Substitution series for a minibinder against a SpoIIAA-like protein

The binder covered a largely hydrophobic surface on a SpoIIAA-like protein from Spirosomataceae, formed by a helical stretch rich in aromatic residues together with neighboring loops and part of a strand. All structures and binding outcomes described here were predicted by computation, and none was measured in an assay.

Target sequence: MVQIETHFKCPVFSMKISGKTTQEDTRGYLSEMSKLIGKNENFGLLFDYPEGNLCRERGVIKLETTWFKHYRREFSKQCFGIAIVTKSFFMANVYHHIVQYLAKRTYGCPVNIFENRSDAQRWLMDLYLTPKQ

Starting binder sequence (82 residues): MSEFLSDEEFAAAIAYAQAILDSIAPDLSPRARAFLERYKDRAARELKRLMREEGMSPEEAAAEFQASTSDDLDRLDELLAE

Here is the predicted structure of the unmutated complex.
């Protein structure tokens, strides 16, 4: 019998975002992120946008903004990287450097954009294994 | 038929990119947001011109546009420091 085991689980929280994001969806994942921060352990985030469209219910951005202002210090200390998975032409080719620039200044960690999930996961693993300077 | 995006396809791609930017940088000052709106409008116009008028592929047009944006990143950095 051959047992295949993942000897290392990178602490990456993955969110697949499709269709319309509701305020209920948003409160749910922000609650999970609050629990994650409460463990006082480092983590990475993976945002997966598999569809060509992203739609948000009114008030979603305000919920996210309010949450981040509350947890800004802890988030900056604990989050080692954010990966964005998208096939959007504009994000991959036009906004890539702007996104990286804004996100690094805002979140205090590296941000990168990928066309596939495997590359994003590998990049986050590399960050997890590399001490923050 | 052409390889370039229709006006509607460009608008959809821009709206999608804006939604991702809102997730990543939700707390921009009015001046920085206004600057990014202008950057977005210029990118749409220039990519359309490069693909439709100069016959570039989407990848070629993006590389050409991106090569011209160093001043924009410097300006954004100034706005973020305010």
């Amino acid at each position: 019998m051959v047992q295949i085991e993942t000897h290392f689980k990178c602490p990456v929280f993955s969110m697949k975002i499709s269709g319309k994001t509701t305020q209920e969806d948003t409160r749910g994942y922000l609650s999970e992120m609050s629990k994650l921060i409460g463990k006082n352990e480092n983590f990475g985030l993976l945002f997966d946008y598999p569809e060509g469209n992203l739609c948000r219910e009114r008030g979603v951005i305000k919920l996210e903004t309010t949450w981040f202002k509350h947890y800004r210090r802890e988030f900056s200390k604990q989050c080692f990287g954010i990966a964005i998975v998208t096939k959007s032409f504009f994000m991959a080719n036009v906004y890539h450097h702007i996104v990286q620039y804004l996100a690094k200044r805002t979140y205090g960690c590296p941000v990168n954009i990928f066309e596939n999930r495997s590359d994003a996961q590998r990049w986050l693993m590399d960050l997890y294994l590399t001490p923050k300077q | 038929m052409s390889e370039f995006l229709s006006d509607e396809e460009f608008a959809a791609a821009i709206a999608y990119a804006q939604a991702i930017l809102d997730s990543i940088a939700p707390d921009l000052s009015p001046r920085a947001r206004a600057f990014l709106e202008r950057y977005k409008d210029r990118a749409a116009r220039e990519l359309k011109r490069l693909m439709r008028e100069e016959g570039m592929s989407p990848e070629e047009a993006a590389a050409e546009f991106q090569a011209s944006t160093s001043d924009d990143l410097d300006r954004l950095d100034e706005l973020l420091a305010e």

Binder helix 1 ran from target F90 past Y49, L54 and M91 toward Y107, while helices 2 to 4 lay along target F89 to R105. Each step made substitutions in the best binder so far, called the parent sequence, and was judged against it.

Step 1 introduced I20M+L21S in helix 1, where I20 had touched target Y49 and M91, and L21 had touched Y95. The modelled interface deteriorated sharply, and no reliable binding geometry emerged. Replacing leucine with a small polar serine may have removed hydrophobic support, although the flexible methionine could also have contributed.

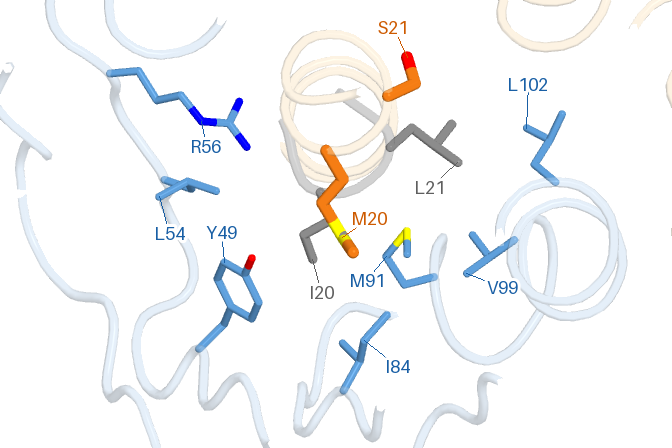
I20M+L21S overlaid on the parent pose near target Y49, M91 and V99, with old side chains in gray, new ones in orange and target residues in blue. Only one of the repeated predictions is pictured each time, with dashes for its possible hydrogen bonds; the description keeps to bonds found in a majority of the models.

Step 2 combined I24G+Q66L. Binder I24 had nestled among target V99, A103 and Y107, and Q66 in helix 3 had rested on H97. The variant was predicted to bind much more weakly and could not be placed with confidence. Glycine would leave that hydrophobic patch uncovered and could loosen the helix end, but its effect was not separated from that of Q66L.

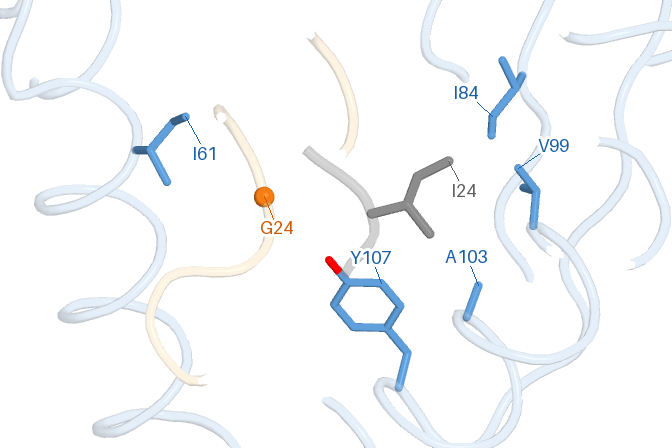
I24G overlaid on the parent pose beside target V99, A103 and Y107.

In step 3, A17L+I20Y altered consecutive turns of helix 1, where A17 had faced target M91 and Y95, and I20 had faced Y49 and M91. The pair was predicted to destabilize the complex severely, leaving its arrangement uncertain. Enlarging both side chains at once may have crowded target M91.

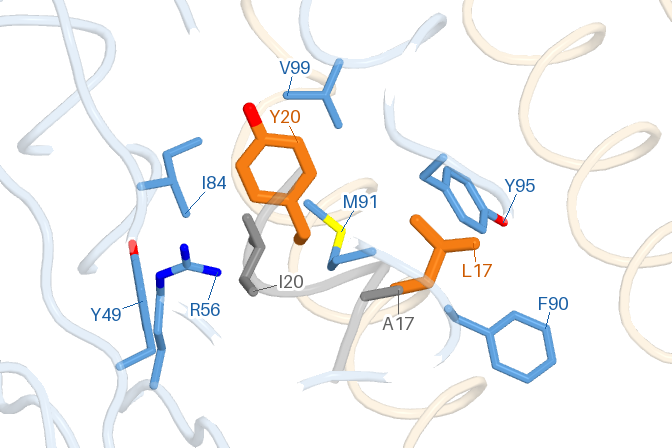
A17L+I20Y superimposed on the parent pose near target Y49, M91 and Y95.

Step 4 tested A25V+L47N. The binder's loop residue A25 had contacted target L102, and L47 in helix 2 had contacted F89, F90 and V94. Predicted binding weakened, with no dependable pose. A polar asparagine probably suited those nonpolar neighbors poorly, though the branched valine might also have strained the loop.

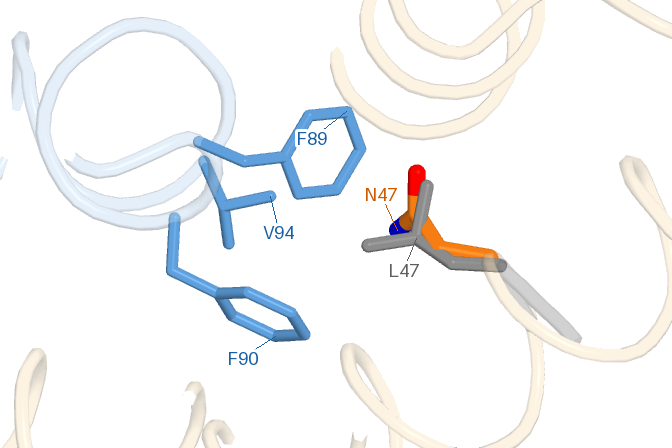
L47N overlaid on the parent pose beside target F89, F90 and V94.

Step 5, I20H+L21S, replaced the isoleucine against target Y49 and M91 and the leucine against Y95. A large deterioration of the modelled interface followed, and new contacts could not be assigned. Both replacements were more polar, which plausibly made this face of the helix costlier to bury.

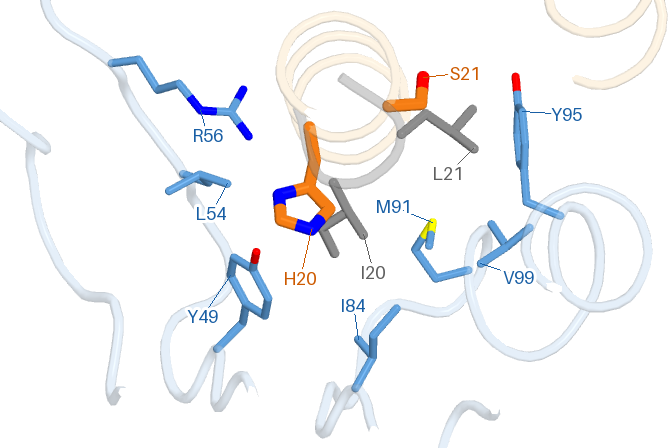
I20H+L21S superimposed on the parent pose near target Y49, M91 and Y95.

Step 6 applied I20Y+Q66A to the binder residues that had met target Y49 and M91, and target H97, respectively. This variant was predicted to bind more weakly, and its placement was unresolved. The tyrosine hydroxyl may have lacked a partner, or alanine may have been too short to stand in for glutamine.

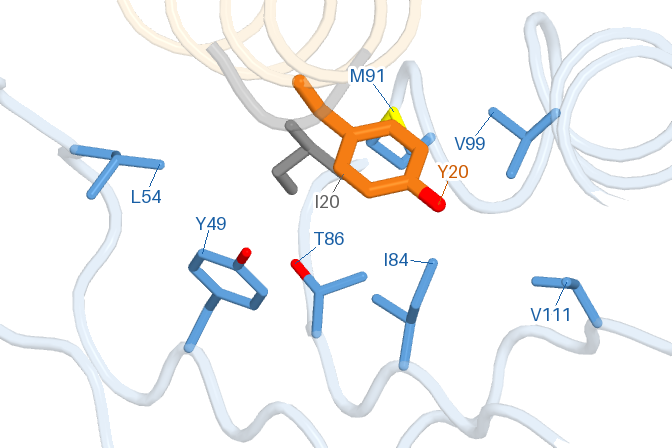
I20Y overlaid on the parent pose among target Y49, L54, I84 and M91.

Step 7 made A19V+Q66L. Binder A19 had touched target L54 and formed a backbone hydrogen bond with R56, while Q66 had lain against H97. The substitutions were predicted to destabilize the complex greatly, and no trustworthy pose remained. Valine's low helix propensity and the loss of the glutamine amide were both possible causes.

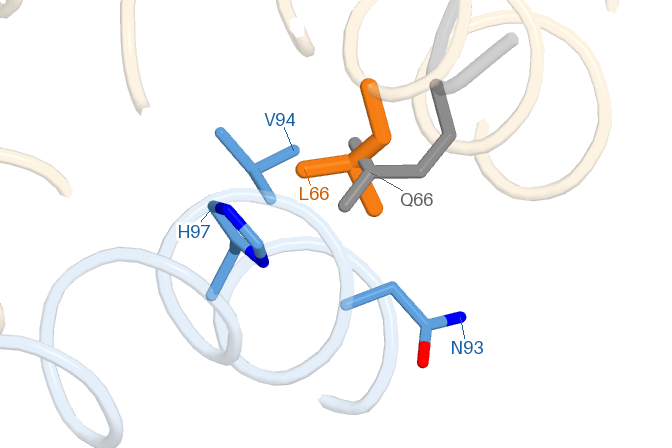
Q66L shown with target N93, V94 and H97.

In step 8, I20F+L76Y replaced the isoleucine beside target Y49 and M91 and a helix 4 leucine beside I98 and L102. Predicted binding was essentially unchanged. Both new residues kept those partners, and F20 also reached target L54 and I84. Binder M1 and A17 gained contacts with target F89 and F90, respectively, and Q18 hydrogen-bonded to Y95, but binder Y16 lost Y49 and N53, and A19 lost L54. The gains and losses may have cancelled, and the parent sequence was retained.

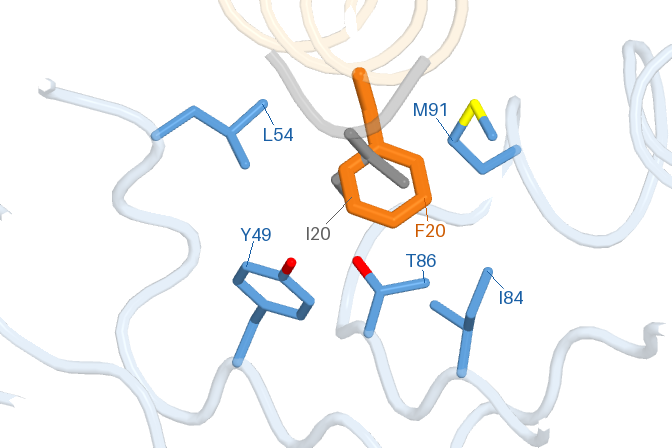
I20F shown among target Y49, L54, I84 and M91.

Step 9 examined A13M+L21A, at binder positions that had touched target F90 and Y95, respectively. The modelled interface deteriorated, with no well-defined docking. Methionine may have been too bulky so close to F90, and alanine would have removed most of the leucine's packing surface.

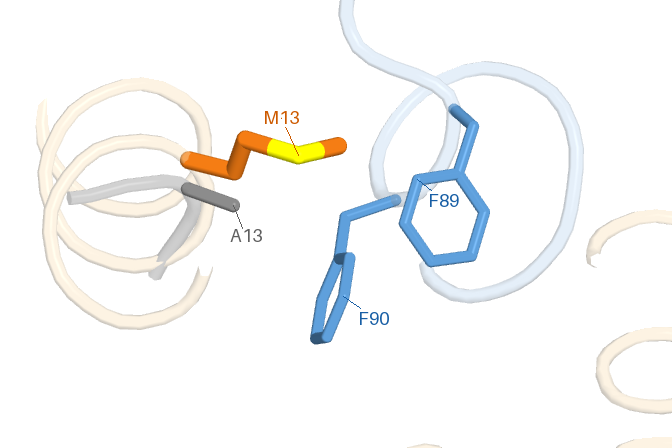
A13M shown beside target F89 and F90.

Step 10, L21A+Q66M, changed the binder's contacts with target Y95 and H97. Much weaker binding was predicted, and the geometry could not be trusted. Both positions had already featured in unfavorable pairs, which suggested that leucine and glutamine were useful there without showing which mattered more.

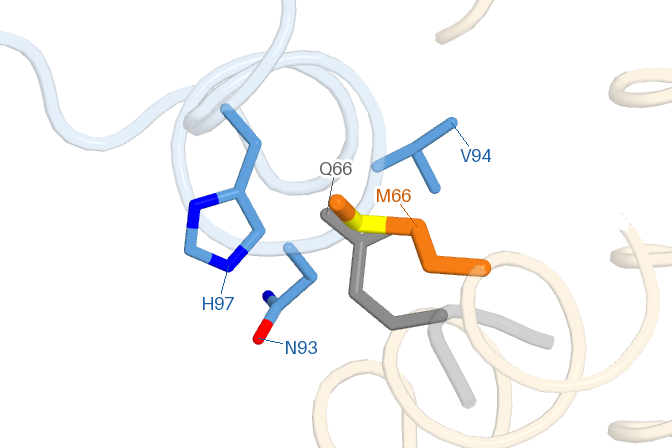
Q66M overlaid on the parent pose near target N93, V94 and H97.

Step 11 introduced I24D+P58A. Binder I24 had occupied the patch formed by target V99, A103 and Y107, and P58 in helix 3 had touched F89. The modelled interface deteriorated markedly and yielded no reliable contacts. Burying a charged aspartate in that patch seemed the likelier cause, although P58A was not tested alone.

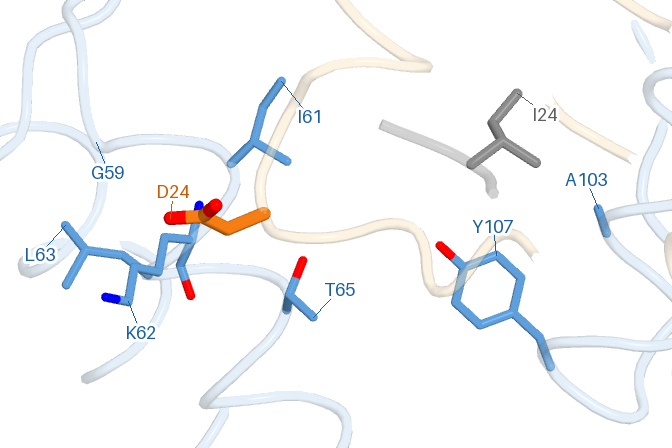
I24D superimposed on the parent pose near target I61, A103 and Y107.

Step 12 tested I20V+Y39F. Binder I20 had met target Y49 and M91, while Y39 in helix 2 had touched V94, Y95 and I98 and hydrogen-bonded to the V94 backbone. The predicted stability of the complex stayed about the same, and neither substitution was kept. V20 retained only M91, and F39 retained Y95 and I98. The hydrogen bond therefore appeared dispensable while the aromatic ring remained.

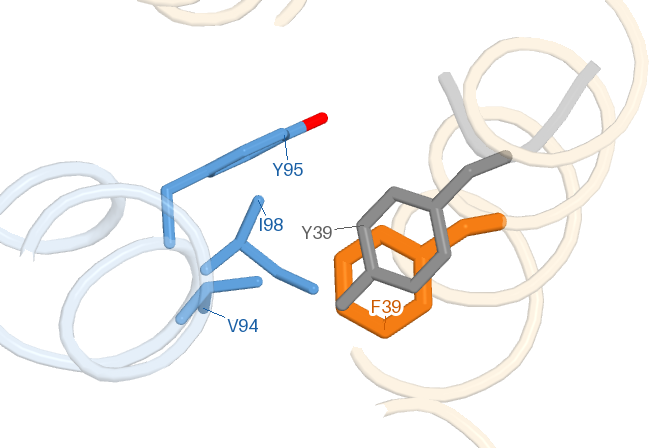
Y39F shown against target V94, Y95 and I98.

In step 13, F10E+L21S replaced the phenylalanine resting on target F90 and the leucine resting on Y95. The pair was predicted to destabilize the complex, and the binder's position became uncertain. Exchanging two hydrophobic residues for a charged and a polar one probably reduced the packing of helix 1.

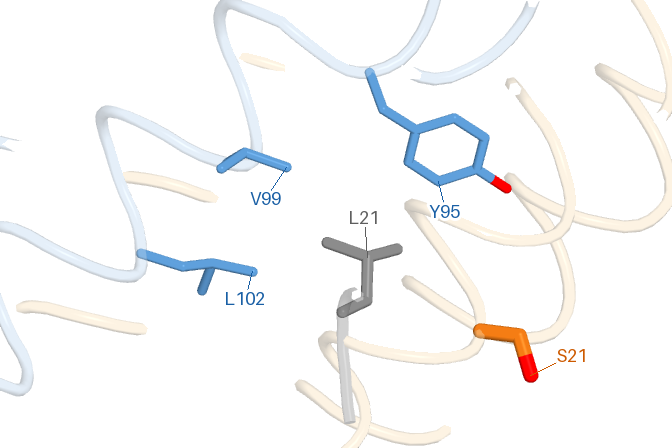
L21S overlaid on the parent pose near target Y95, V99 and L102.

Step 14 placed Y39M+A44M in helix 2, where Y39 had engaged target V94, Y95 and I98, and A44 had only grazed F90. Binding was predicted to be weaker, without a credible pose. Methionine may have been a poor substitute for a flat ring at position 39, or too long for position 44. The starting design remained the parent sequence.

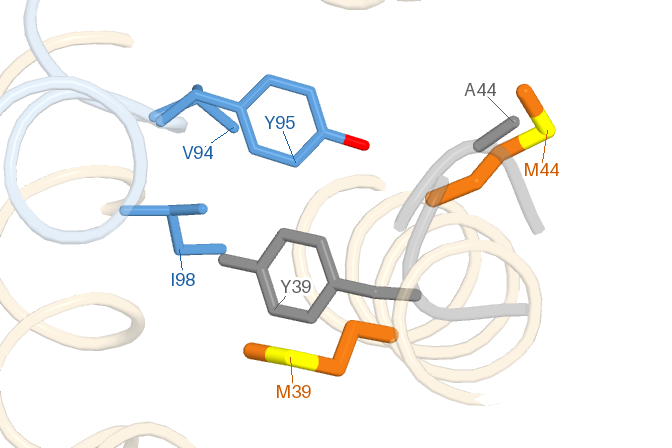
Y39M+A44M shown with target V94, Y95 and I98.

Step 15 made Y16F+P58M. Binder Y16 had lain among target Y49, G52, N53, L54, T86 and S88, with a hydrogen bond to T86, and P58 had touched F89. The modelled interface improved, and this variant became the parent sequence. F16 gave up the hydrogen bond but kept those neighbors and added target M91, while M58 still met F89. The pocket may have favored a ring with no hydroxyl to strip of water, but the gain could not be assigned to either substitution alone.

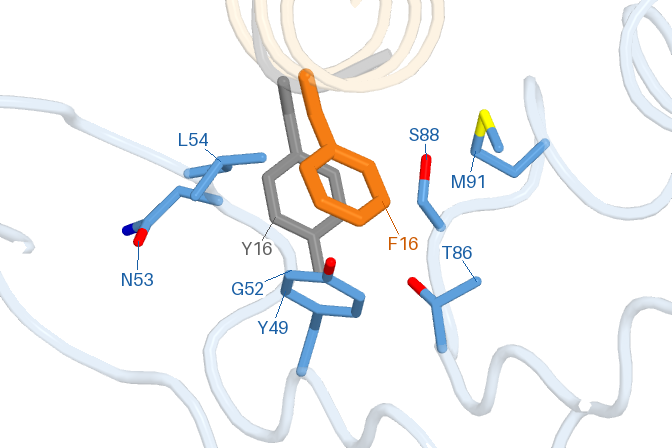
Y16F shown among target Y49, G52, N53, L54, T86, S88 and M91.

Step 16, F16Y+L21F, changed the phenylalanine in that pocket and the leucine beside target Y95. The variant was predicted to bind far more weakly than the new parent sequence, and its contacts were indeterminate. Because Y16 had been compatible with the starting complex, suspicion fell mainly on F21. Together with the serine and alanine variants, this suggested that position 21 needed the size and shape of leucine.

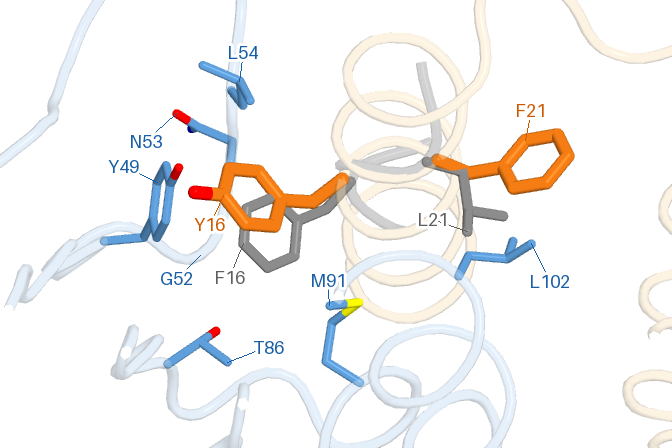
F16Y+L21F overlaid on the parent pose near target Y49, L54, M91 and L102.

Step 17 examined F16W+A44V. Binder F16 had filled the pocket bordered by target Y49, L54 and M91, and A44 had lain at the fringe of F90. The modelled interface was neither clearly better nor worse, so the parent sequence stood. W16 kept the same partners, V44 reached target F90, and binder A43 gained V94. The pocket apparently accepted a larger ring, though the added contacts brought no evident benefit.

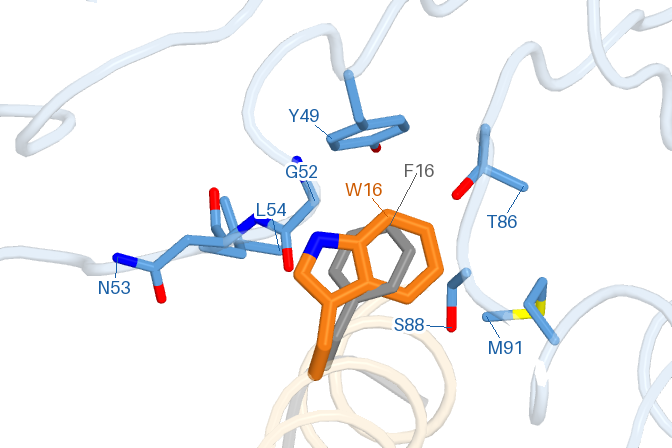
F16W shown among target Y49, L54, T86, S88 and M91.

In step 18, A13G+I14R replaced adjacent helix 1 residues that had both leaned on target F90. The pair was predicted to stabilize the complex and was carried forward. G13 only brushed target S88, F90 and Y95, and R14 scarcely reached Y95. Elsewhere, binder L5 gained F90, Q66 hydrogen-bonded to the V94 backbone, and L73 exchanged H97 for Y101, while binder L21 lost Y95 and L47 lost F89. The new residues' own contacts did not explain the gain, which may have reflected a small resettling of the binder.

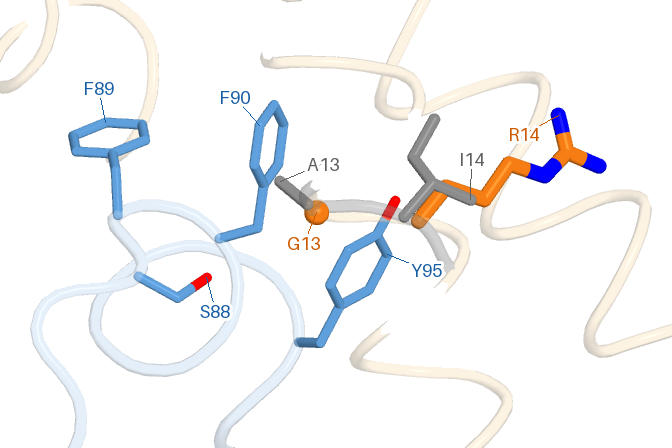
A13G+I14R shown with target S88, F89, F90 and Y95.

Step 19 introduced A17M+M58P into this parent sequence, in which A17 touched target Y95 and M58 touched F89. The variant was predicted to bind more tightly, and both substitutions were kept. M17 extended across target Y95, I98 and V99, and the restored P58 still met F89. Binder L73 regained H97, while Y39 lost its hydrogen bond to V94. Methionine probably filled hydrophobic space beyond the reach of alanine, although a contribution from proline could not be excluded.

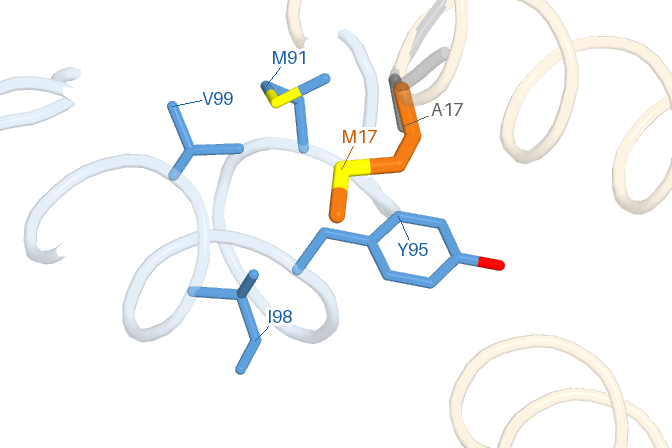
A17M shown beside target M91, Y95, I98 and V99.

The best design overall was that of step 19, which differed from the start by A13G+I14R+Y16F+A17M. It was predicted to bind far more tightly than the starting design, and its interface was modelled with confidence.

Final binder sequence: MSEFLSDEEFAAGRAFMQAILDSIAPDLSPRARAFLERYKDRAARELKRLMREEGMSPEEAAAEFQASTSDDLDRLDELLAE

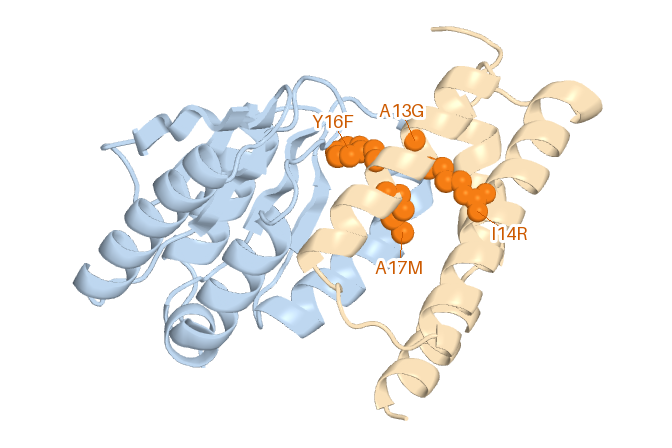
The whole final complex, with the target in pale blue, the binder in pale orange and side chains that differ from the start as orange spheres.

Taken together, the predictions favored a closely fitted hydrophobic face on binder helix 1. This comprised an aromatic ring at position 16 in the pocket around target Y49, L54 and T86, methionine at 17 against Y95, I98 and V99, and isoleucine at 24 against V99, L102, A103 and Y107. Position 20, beside target M91, accommodated isoleucine, valine or phenylalanine. Binder L5 and F10 covered target F90, an aromatic residue at 39 covered Y95 and I98, L47 and F65 covered V94, and the leucines at 73, 76 and 80 lined the stretch from H97 to R105. Hydrogen bonds from binder S23 to target R56, Q66 to the V94 backbone and D77 to Y101 accompanied this packing, whereas those from tyrosines at 16 and 39 appeared unnecessary.

The predictions disfavored variants with polar or charged replacements at binder positions 10, 20, 21, 24 or 47, glycine at 24, methionine at 13, 20 or 39, or simultaneous enlargement of 17 and 20. They also favored keeping Q66 and L21, the latter perhaps for packing within the binder, since it no longer lay against the target in the best design. Because every substitution was made as part of a pair, these preferences for single positions remained inferences.